Designing a minibinder against a bacterial GA module-containing protein

The target is a bacterial protein containing a GA module, and the sequence used may be only one domain of it. Its site is a largely helical surface with adjoining loops, which the 83-residue binder meets with its first and third helices.

Target sequence: AKNNANQRLSTLDNLNNAQKGAVTGNINQAHTVAEVTQAIQTAQELNTAMGNLKNSLNDKDTTLGSQDFADADPEKKNAYNEAVRNAENILNKSTGTNVPKDQVEAAMNQV

Starting binder: SSEETADELSDLIIELALELTEADLEEALELAKVYVRKGASILEKAKSEGASEEDIEEYISIFENLISVAKKIIKLKKEEAAS

Backbone model:
Amino acid sequence: AKNNANQRLSTLDNLNNAQKGAVTGNINQAHTVAEVTQAIQTAQELNTAMGNLKNSLNDKDTTLGSQDFADADPEKKNAYNEAVRNAENILNKSTGTNVPKDQVEAAMNQV
Amino acid sequence: SSEETADELSDLIIELALELTEADLEEALELAKVYVRKGASILEKAKSEGASEEDIEEYISIFENLISVAKKIIKLKKEEAAS
Repeated sequence: AKNNANQRLSTLDNLNNAQKGAVTGNINQAHTVAEVTQAIQTAQELNTAMGNLKNSLNDKDTTLGSQDFADADPEKKNAYNEAVRNAENILNKSTGTNVPKDQVEAAMNQV
Repeated sequence: SSEETADELSDLIIELALELTEADLEEALELAKVYVRKGASILEKAKSEGASEEDIEEYISIFENLISVAKKIIKLKKEEAAS
């Protein structure tokens, strides 16, 4: 049954503006109704991946302040900082690019 | 806010696409009218509330996308009925 949670499923709230615009373009390029359905499904999966990426950054301040991070060698510190920067770039509402699901998941795995 | 208005209009595009793909052609035509009226109402409210010219241009662009998507899906449904 529909409720306020349905807004999350239908609104694509986690997509950046470029990704939202691409949904319209993908629909307009479809040749069948089934292809429209697939474009929507792809966008919904992308929205979930973007939400997971956003959630992966929830621990950022805790990690940066942790003793384990302080003890990590410089190469690992640099890799984490770079992964966070990349994730934040993808998540940026106005400047993020049309990054597909696989690349969003790859970025999340690096965090 | 201007982000909320743009998101509301964009949400209508997705809702329209979902509803139209599931409906038969006759129902899809009626639903398309409903969603276009909803989008027009959001745009008129934003104008009446004094949104900037730049924001209005953005909203119009999104509303045009709503219309484009509705037309596209209706076209595809007509093509399937004819084949």

All structures and binding effects described here come from computation, not measurement. Each design carries mutations in the binder and is compared with the baseline, the best design so far.

The first design, with aspartate in place of Glu3 and glutamate in place of Asp11, ranks about the same as the start. Position 3 gives up a marginal contact with target Lys93. The longer Glu11 reaches target Thr11 but still holds a negative charge near target Asp13.

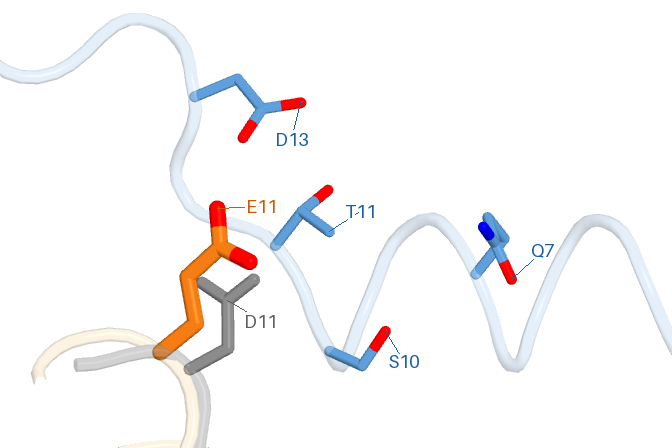
Glutamate in place of Asp11 near target Thr11 and Asp13, with the old side chain gray, the new one orange and target residues blue. Each close-up shows one of several predicted models, with close polar atoms joined by dashes; some don't hold up in repeat predictions, and the text doesn't count them.

With phenylalanine in place of Ser68 and alanine in place of Glu80, the design ranks worse. The ring rests against target Asn28 but cannot keep serine's hydrogen bond to it. Alanine loses both the packing and the backbone hydrogen bond that glutamate makes with target Val33. Either loss could be responsible.

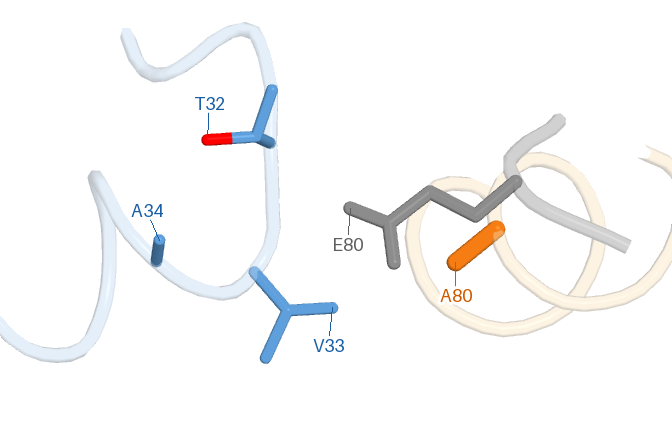
Alanine in place of Glu80, with target Thr32, Val33 and Ala34.

Lysine in place of Glu15 and leucine in place of Lys72 leave the ranking essentially unchanged. Lys15 only grazes target Thr11. Leu72 still lies against target Asn28 but cannot bond to the backbone there or at Ala30. Several polar contacts elsewhere also disappear, so the contacts do not explain the steady result.

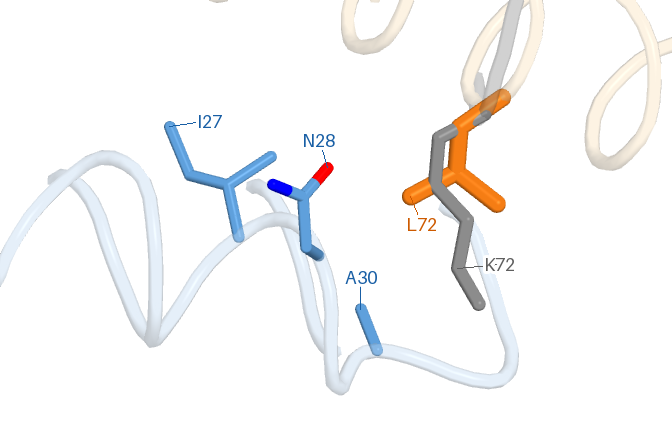
Leucine in place of Lys72, beside target Ile27, Asn28 and Ala30.

A design with leucine in place of both Ser68 and Ile73, and tyrosine in place of Glu80, ranks far worse. The hydrogen bond from position 68 to target Asn28 goes, Leu73 keeps target Val36 but loses Ile27, and Tyr80 finds no lasting partner. Binder Leu76 also leaves target Ala30, suggesting a general loosening of the third helix's hold.

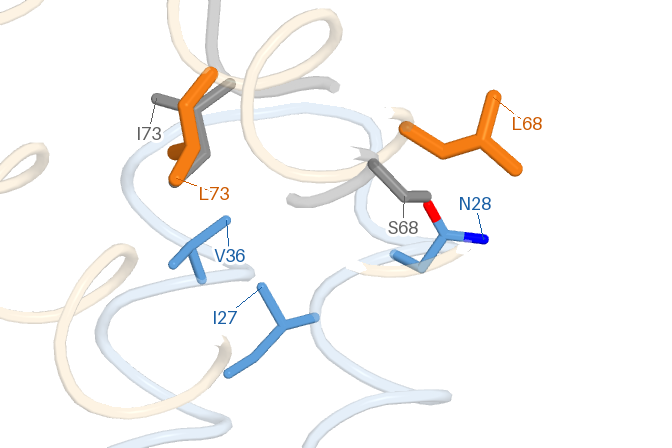
Leucines in place of Ile73 and Ser68, with target Ile27, Asn28 and Val36.

Serine in place of Ala17, alanine in place of Leu18 and arginine in place of Leu76 give a design that ranks far worse. It cannot be placed reliably on the target, so its contacts are unknown. In the baseline, Ala17 and Leu18 cover target Ile40, while Leu76 lies on the target loop from Ala30 to Thr32. Weakening nonpolar packing on both helices plausibly accounts for the drop.

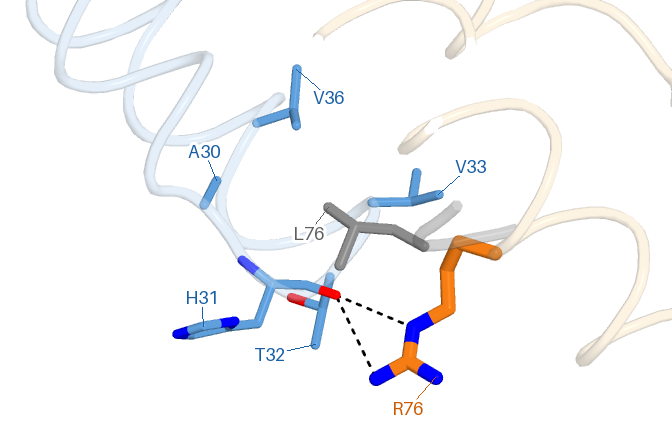
Arginine in place of Leu76, with target Ala30, His31, Thr32, Val33 and Val36.

With alanine in place of Glu3 and tryptophan in place of Glu15, the ranking holds level. Alanine drops the faint contact with target Lys93. Unlike the glutamate, tryptophan spreads over target Asn6, Gln7, Leu9 and Ser10, hydrogen bonding to the last. Extra contact at this edge evidently need not improve a design.

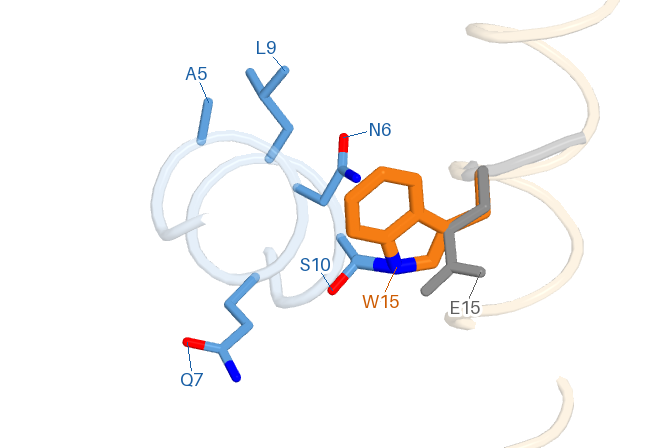
Tryptophan in place of Glu15, beside target Asn6, Gln7, Leu9 and Ser10.

The design with tyrosine in place of Ser10 and alanine in place of Val69 ranks better and becomes the baseline. Where serine made no lasting contact, tyrosine lies on target Lys20 and Gly21; glycine, lacking a side chain, leaves room for a flat ring. Ala69 trades packing on target Ile27 for a backbone hydrogen bond to Asn28. The first helix also gains contacts with target Thr24, Lys93 and Ser94, and either mutation may contribute.

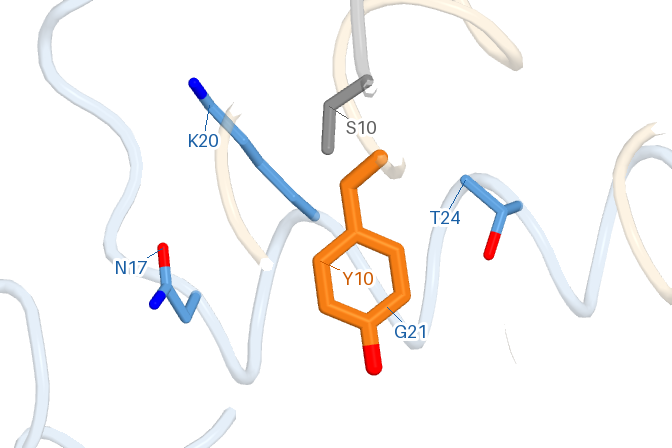
Tyrosine in place of Ser10, with target Asn17, Lys20, Gly21 and Thr24.

When tyrosine is put in place of Asp7 and histidine in place of Tyr10, the design ranks worse. Tyr7 hydrogen bonds to target Lys20, Lys93 and nearby backbone, but forfeits the salt bridges to both lysines. His10 keeps target Lys20 and Gly21 and adds Thr24. The lost charge or the smaller ring at position 10 may outweigh the new contacts.

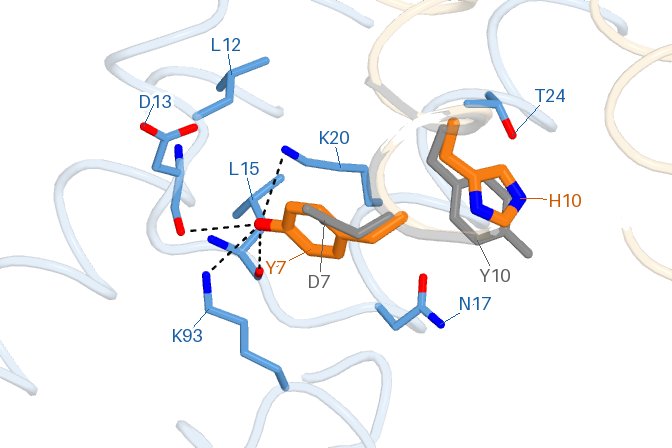
Tyrosine in place of Asp7 and histidine in place of Tyr10, with target Asn17, Lys20, Thr24 and Lys93.

Tyrosine in place of Ile14, leucine in place of Glu15 and threonine in place of Ala17 make no appreciable difference to the ranking. Tyr14 keeps target Leu12 but leaves Lys20 and Val23 for Thr11, Ile40 and hydrogen bonds with Ser10 and Gln44. Leu15 loses target Ala5, while Thr17 touches target Ile40 as well as Ile27. Gains and losses may cancel.

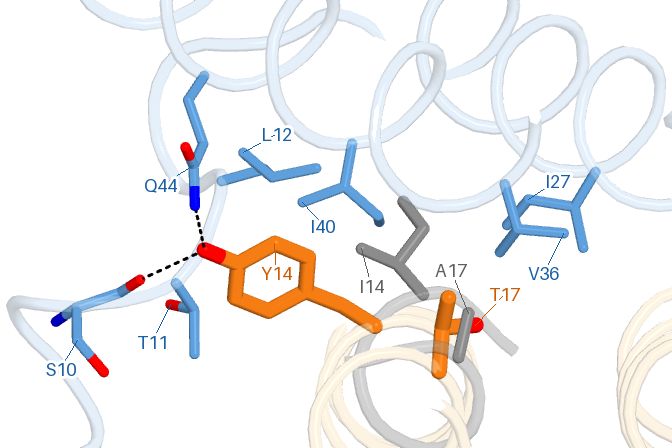
Tyrosine in place of Ile14 and threonine in place of Ala17, with target Leu12, Ile27, Ile40 and Gln44.

A design with glutamine in place of Glu3 and asparagine in place of Asp7 ranks alongside the baseline. Gln3 stays against target Ser94, though the backbone bond to Asn17 goes. Asn7 exchanges the salt bridges for a hydrogen bond to target Lys20. Negative charge at these positions therefore seems dispensable, perhaps because exposed ion pairs compete with water.

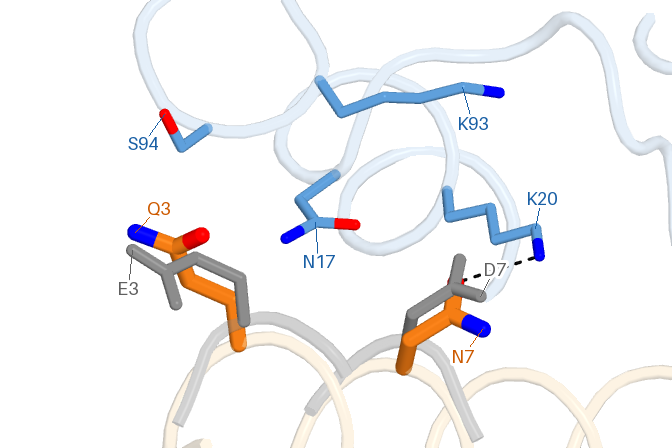
Asparagine in place of Asp7 and glutamine in place of Glu3, near target Asn17, Lys20, Lys93 and Ser94.

With glutamate in place of Ile14, tyrosine in place of Lys72 and leucine in place of Glu80, the design ranks far worse. No dependable binding arrangement emerges. Glutamate would bring a charge to where isoleucine meets target Leu12 and Val23, a likely penalty. However, lysine's bonds to the target backbone and glutamate's contact with target Val33 are also at stake.

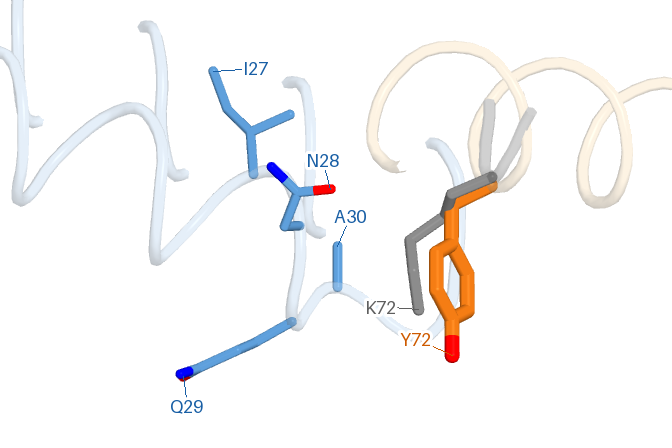
Tyrosine in place of Lys72, laid onto the earlier design's pose beside target Ile27, Asn28, Gln29 and Ala30.

Isoleucine in place of Leu18 and tyrosine in place of Glu19 leave the design ranking much as before. Position 18 still touches target Arg8 and Ile40, and position 19 still touches target Ala5, consistent with a conservative exchange and a tolerant edge position.

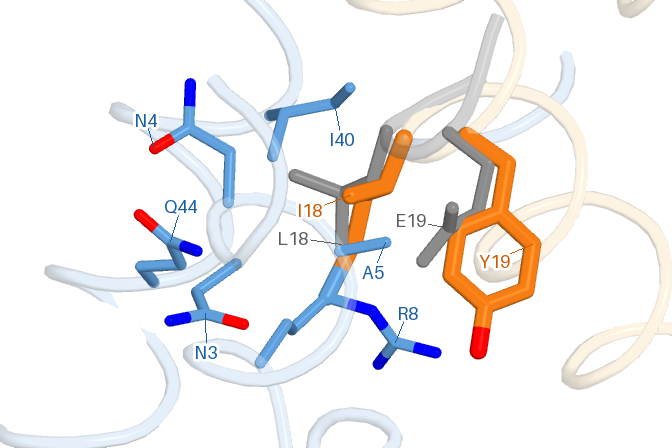
Isoleucine in place of Leu18 and tyrosine in place of Glu19, with target Ala5, Arg8 and Ile40.

Threonine in place of Ile13, together with tyrosine in place of Thr21, ranks far worse. Position 13 stays on target Thr24. Tyr21 keeps target Val33 and hydrogen bonds to Thr37, but both it and binder Ile73 lose target Val36. The ring may be too bulky for the space threonine occupies.

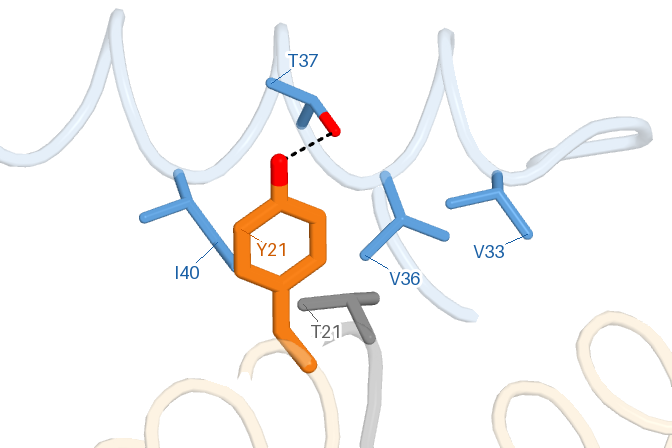
Tyrosine in place of Thr21, with target Val33, Val36, Thr37 and Ile40.

Pairing threonine in place of Ile13 with asparagine in place of Lys72 yields no real change in ranking. Thr13 again meets target Thr24. Asparagine gives up lysine's packing on target Asn28, but its amide bonds to the backbone of Ile27, Asn28 and Ala30. Since Thr13 is tolerated here, Tyr21 is the probable cause of the preceding drop.

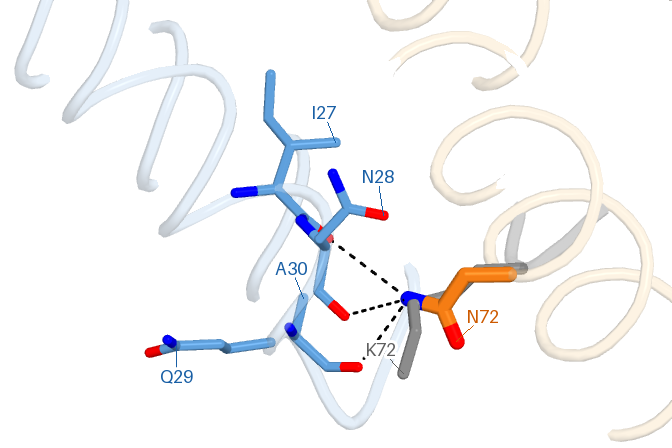
Asparagine in place of Lys72, beside target Ile27, Asn28 and Ala30.

The design with histidine in place of Ala6 and serine in place of Tyr10 ranks worse. Histidine, like alanine, only brushes target Asn17. Serine loses target Gly21 and scarcely reaches Lys20, and the first helix loses packing on target Ile27, Lys93 and Ser94. This supports a role for the tyrosine ring, although His6 could share the blame.

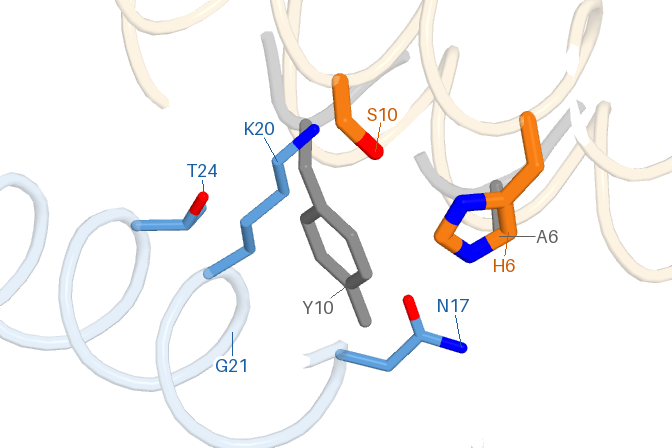
Serine in place of Tyr10 and histidine in place of Ala6, with target Asn17, Lys20 and Gly21.

With arginine in place of Leu18, leucine in place of Ala69 and phenylalanine in place of Leu76, the design ranks far worse. Arg18 keeps target Ile40 but leaves Arg8, whose charge it shares. Leu69 reaches target Ile27 and loses the backbone bond to Asn28, while Phe76 extends from the loop onto target Val33. Binder Ser68 and Ile73 also lose contacts, as though the added bulk displaces the third helix.

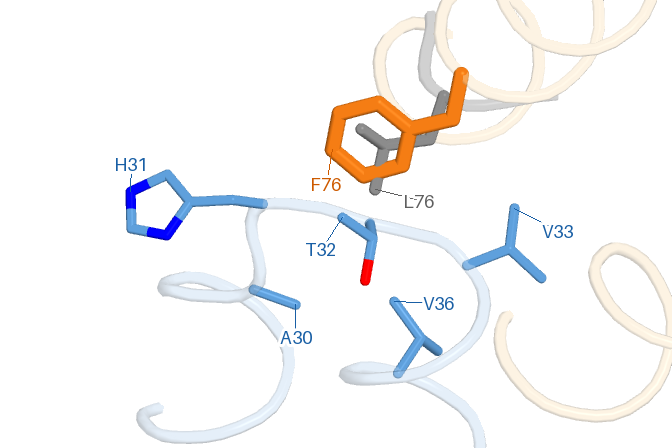
Phenylalanine in place of Leu76, with target Ala30, His31, Thr32 and Val33.

Threonine in place of Asp7, methionine in place of Ile14 and aspartate in place of Glu15 produce a design that ranks better, and all three carry forward. Thr7 leaves the target lysines and hydrogen bonds to Asn17. Met14 keeps target Leu12, Lys20 and Val23, which its flexible chain may fit more comfortably. Asp15 moves from target Ala5 to a hydrogen bond with Ser10. Neighboring contacts shift too, and no single mutation can be credited.

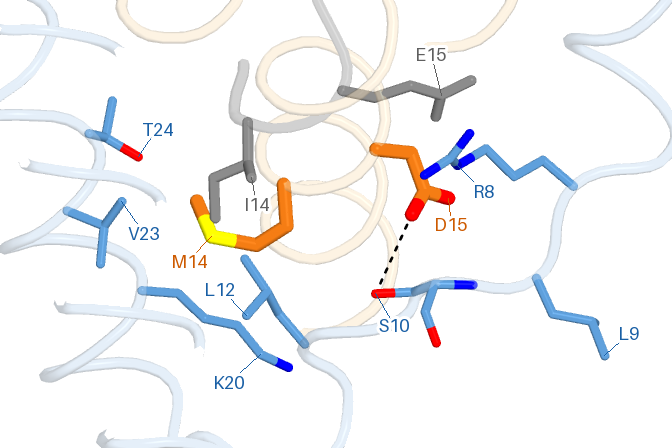
Methionine in place of Ile14 and aspartate in place of Glu15, with target Ser10, Leu12, Lys20 and Val23.

With threonine in place of Ile13 and isoleucine in place of Ala17, the design ranks better and becomes the baseline. Thr13 retains target Thr24. Alanine hardly reaches target Ile27 and Ile40, whereas isoleucine packs against both, though the third helix gives up some contacts. Thr13 brought no evident gain earlier, so filling this nonpolar gap is the likelier explanation.

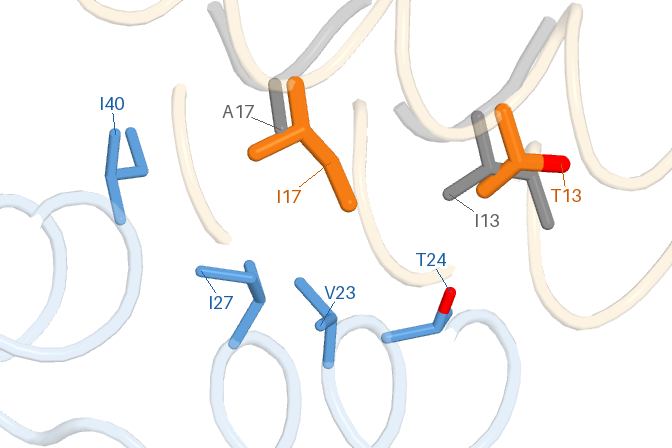
Isoleucine in place of Ala17 and threonine in place of Ile13, with target Thr24, Ile27 and Ile40.

This last design is the best overall and ranks far better than the start, with a confidently predicted interface. It carries the mutations to Thr7, Tyr10, Thr13, Met14, Asp15, Ile17 and Ala69.

Final binder: SSEETATELYDLTMDLILELTEADLEEALELAKVYVRKGASILEKAKSEGASEEDIEEYISIFENLISAAKKIIKLKKEEAAS

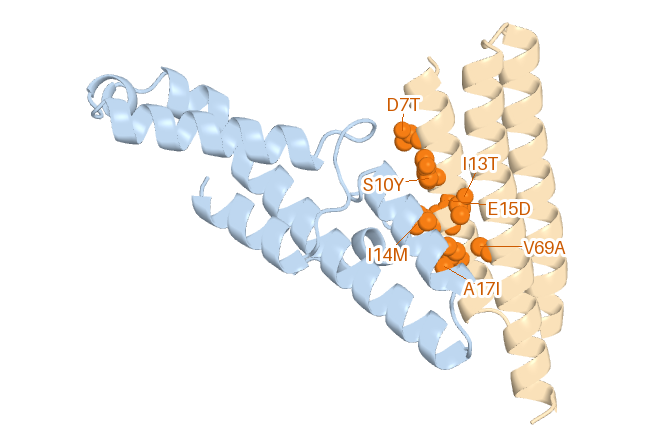
The final complex, with the target pale blue, the binder pale orange and side chains that differ from the start as orange spheres.

For this target, the predictions favor a nonpolar core on the binder's first helix: methionine at 14 against target Leu12 and Val23, isoleucine at 17 against target Ile27 and Ile40, and leucine or isoleucine at 18. Tyrosine at 10 covers target Lys20 and Gly21, and a compact threonine at 21 suits target Val36. On the third helix, they favor Ser68 and Ala69 hydrogen bonding to target Asn28, Ile73 on target Ile27, Leu76 on the adjacent loop and Glu80 beside target Val33. Binder positions 3, 15, 19 and 72 accept varied side chains, and a small, neutral polar residue suffices at 7. The changes to avoid, though all were tested in combinations, are charges at 14, 18 or 76, bulk at 21, 68 or 69, and loss of the tyrosine at 10.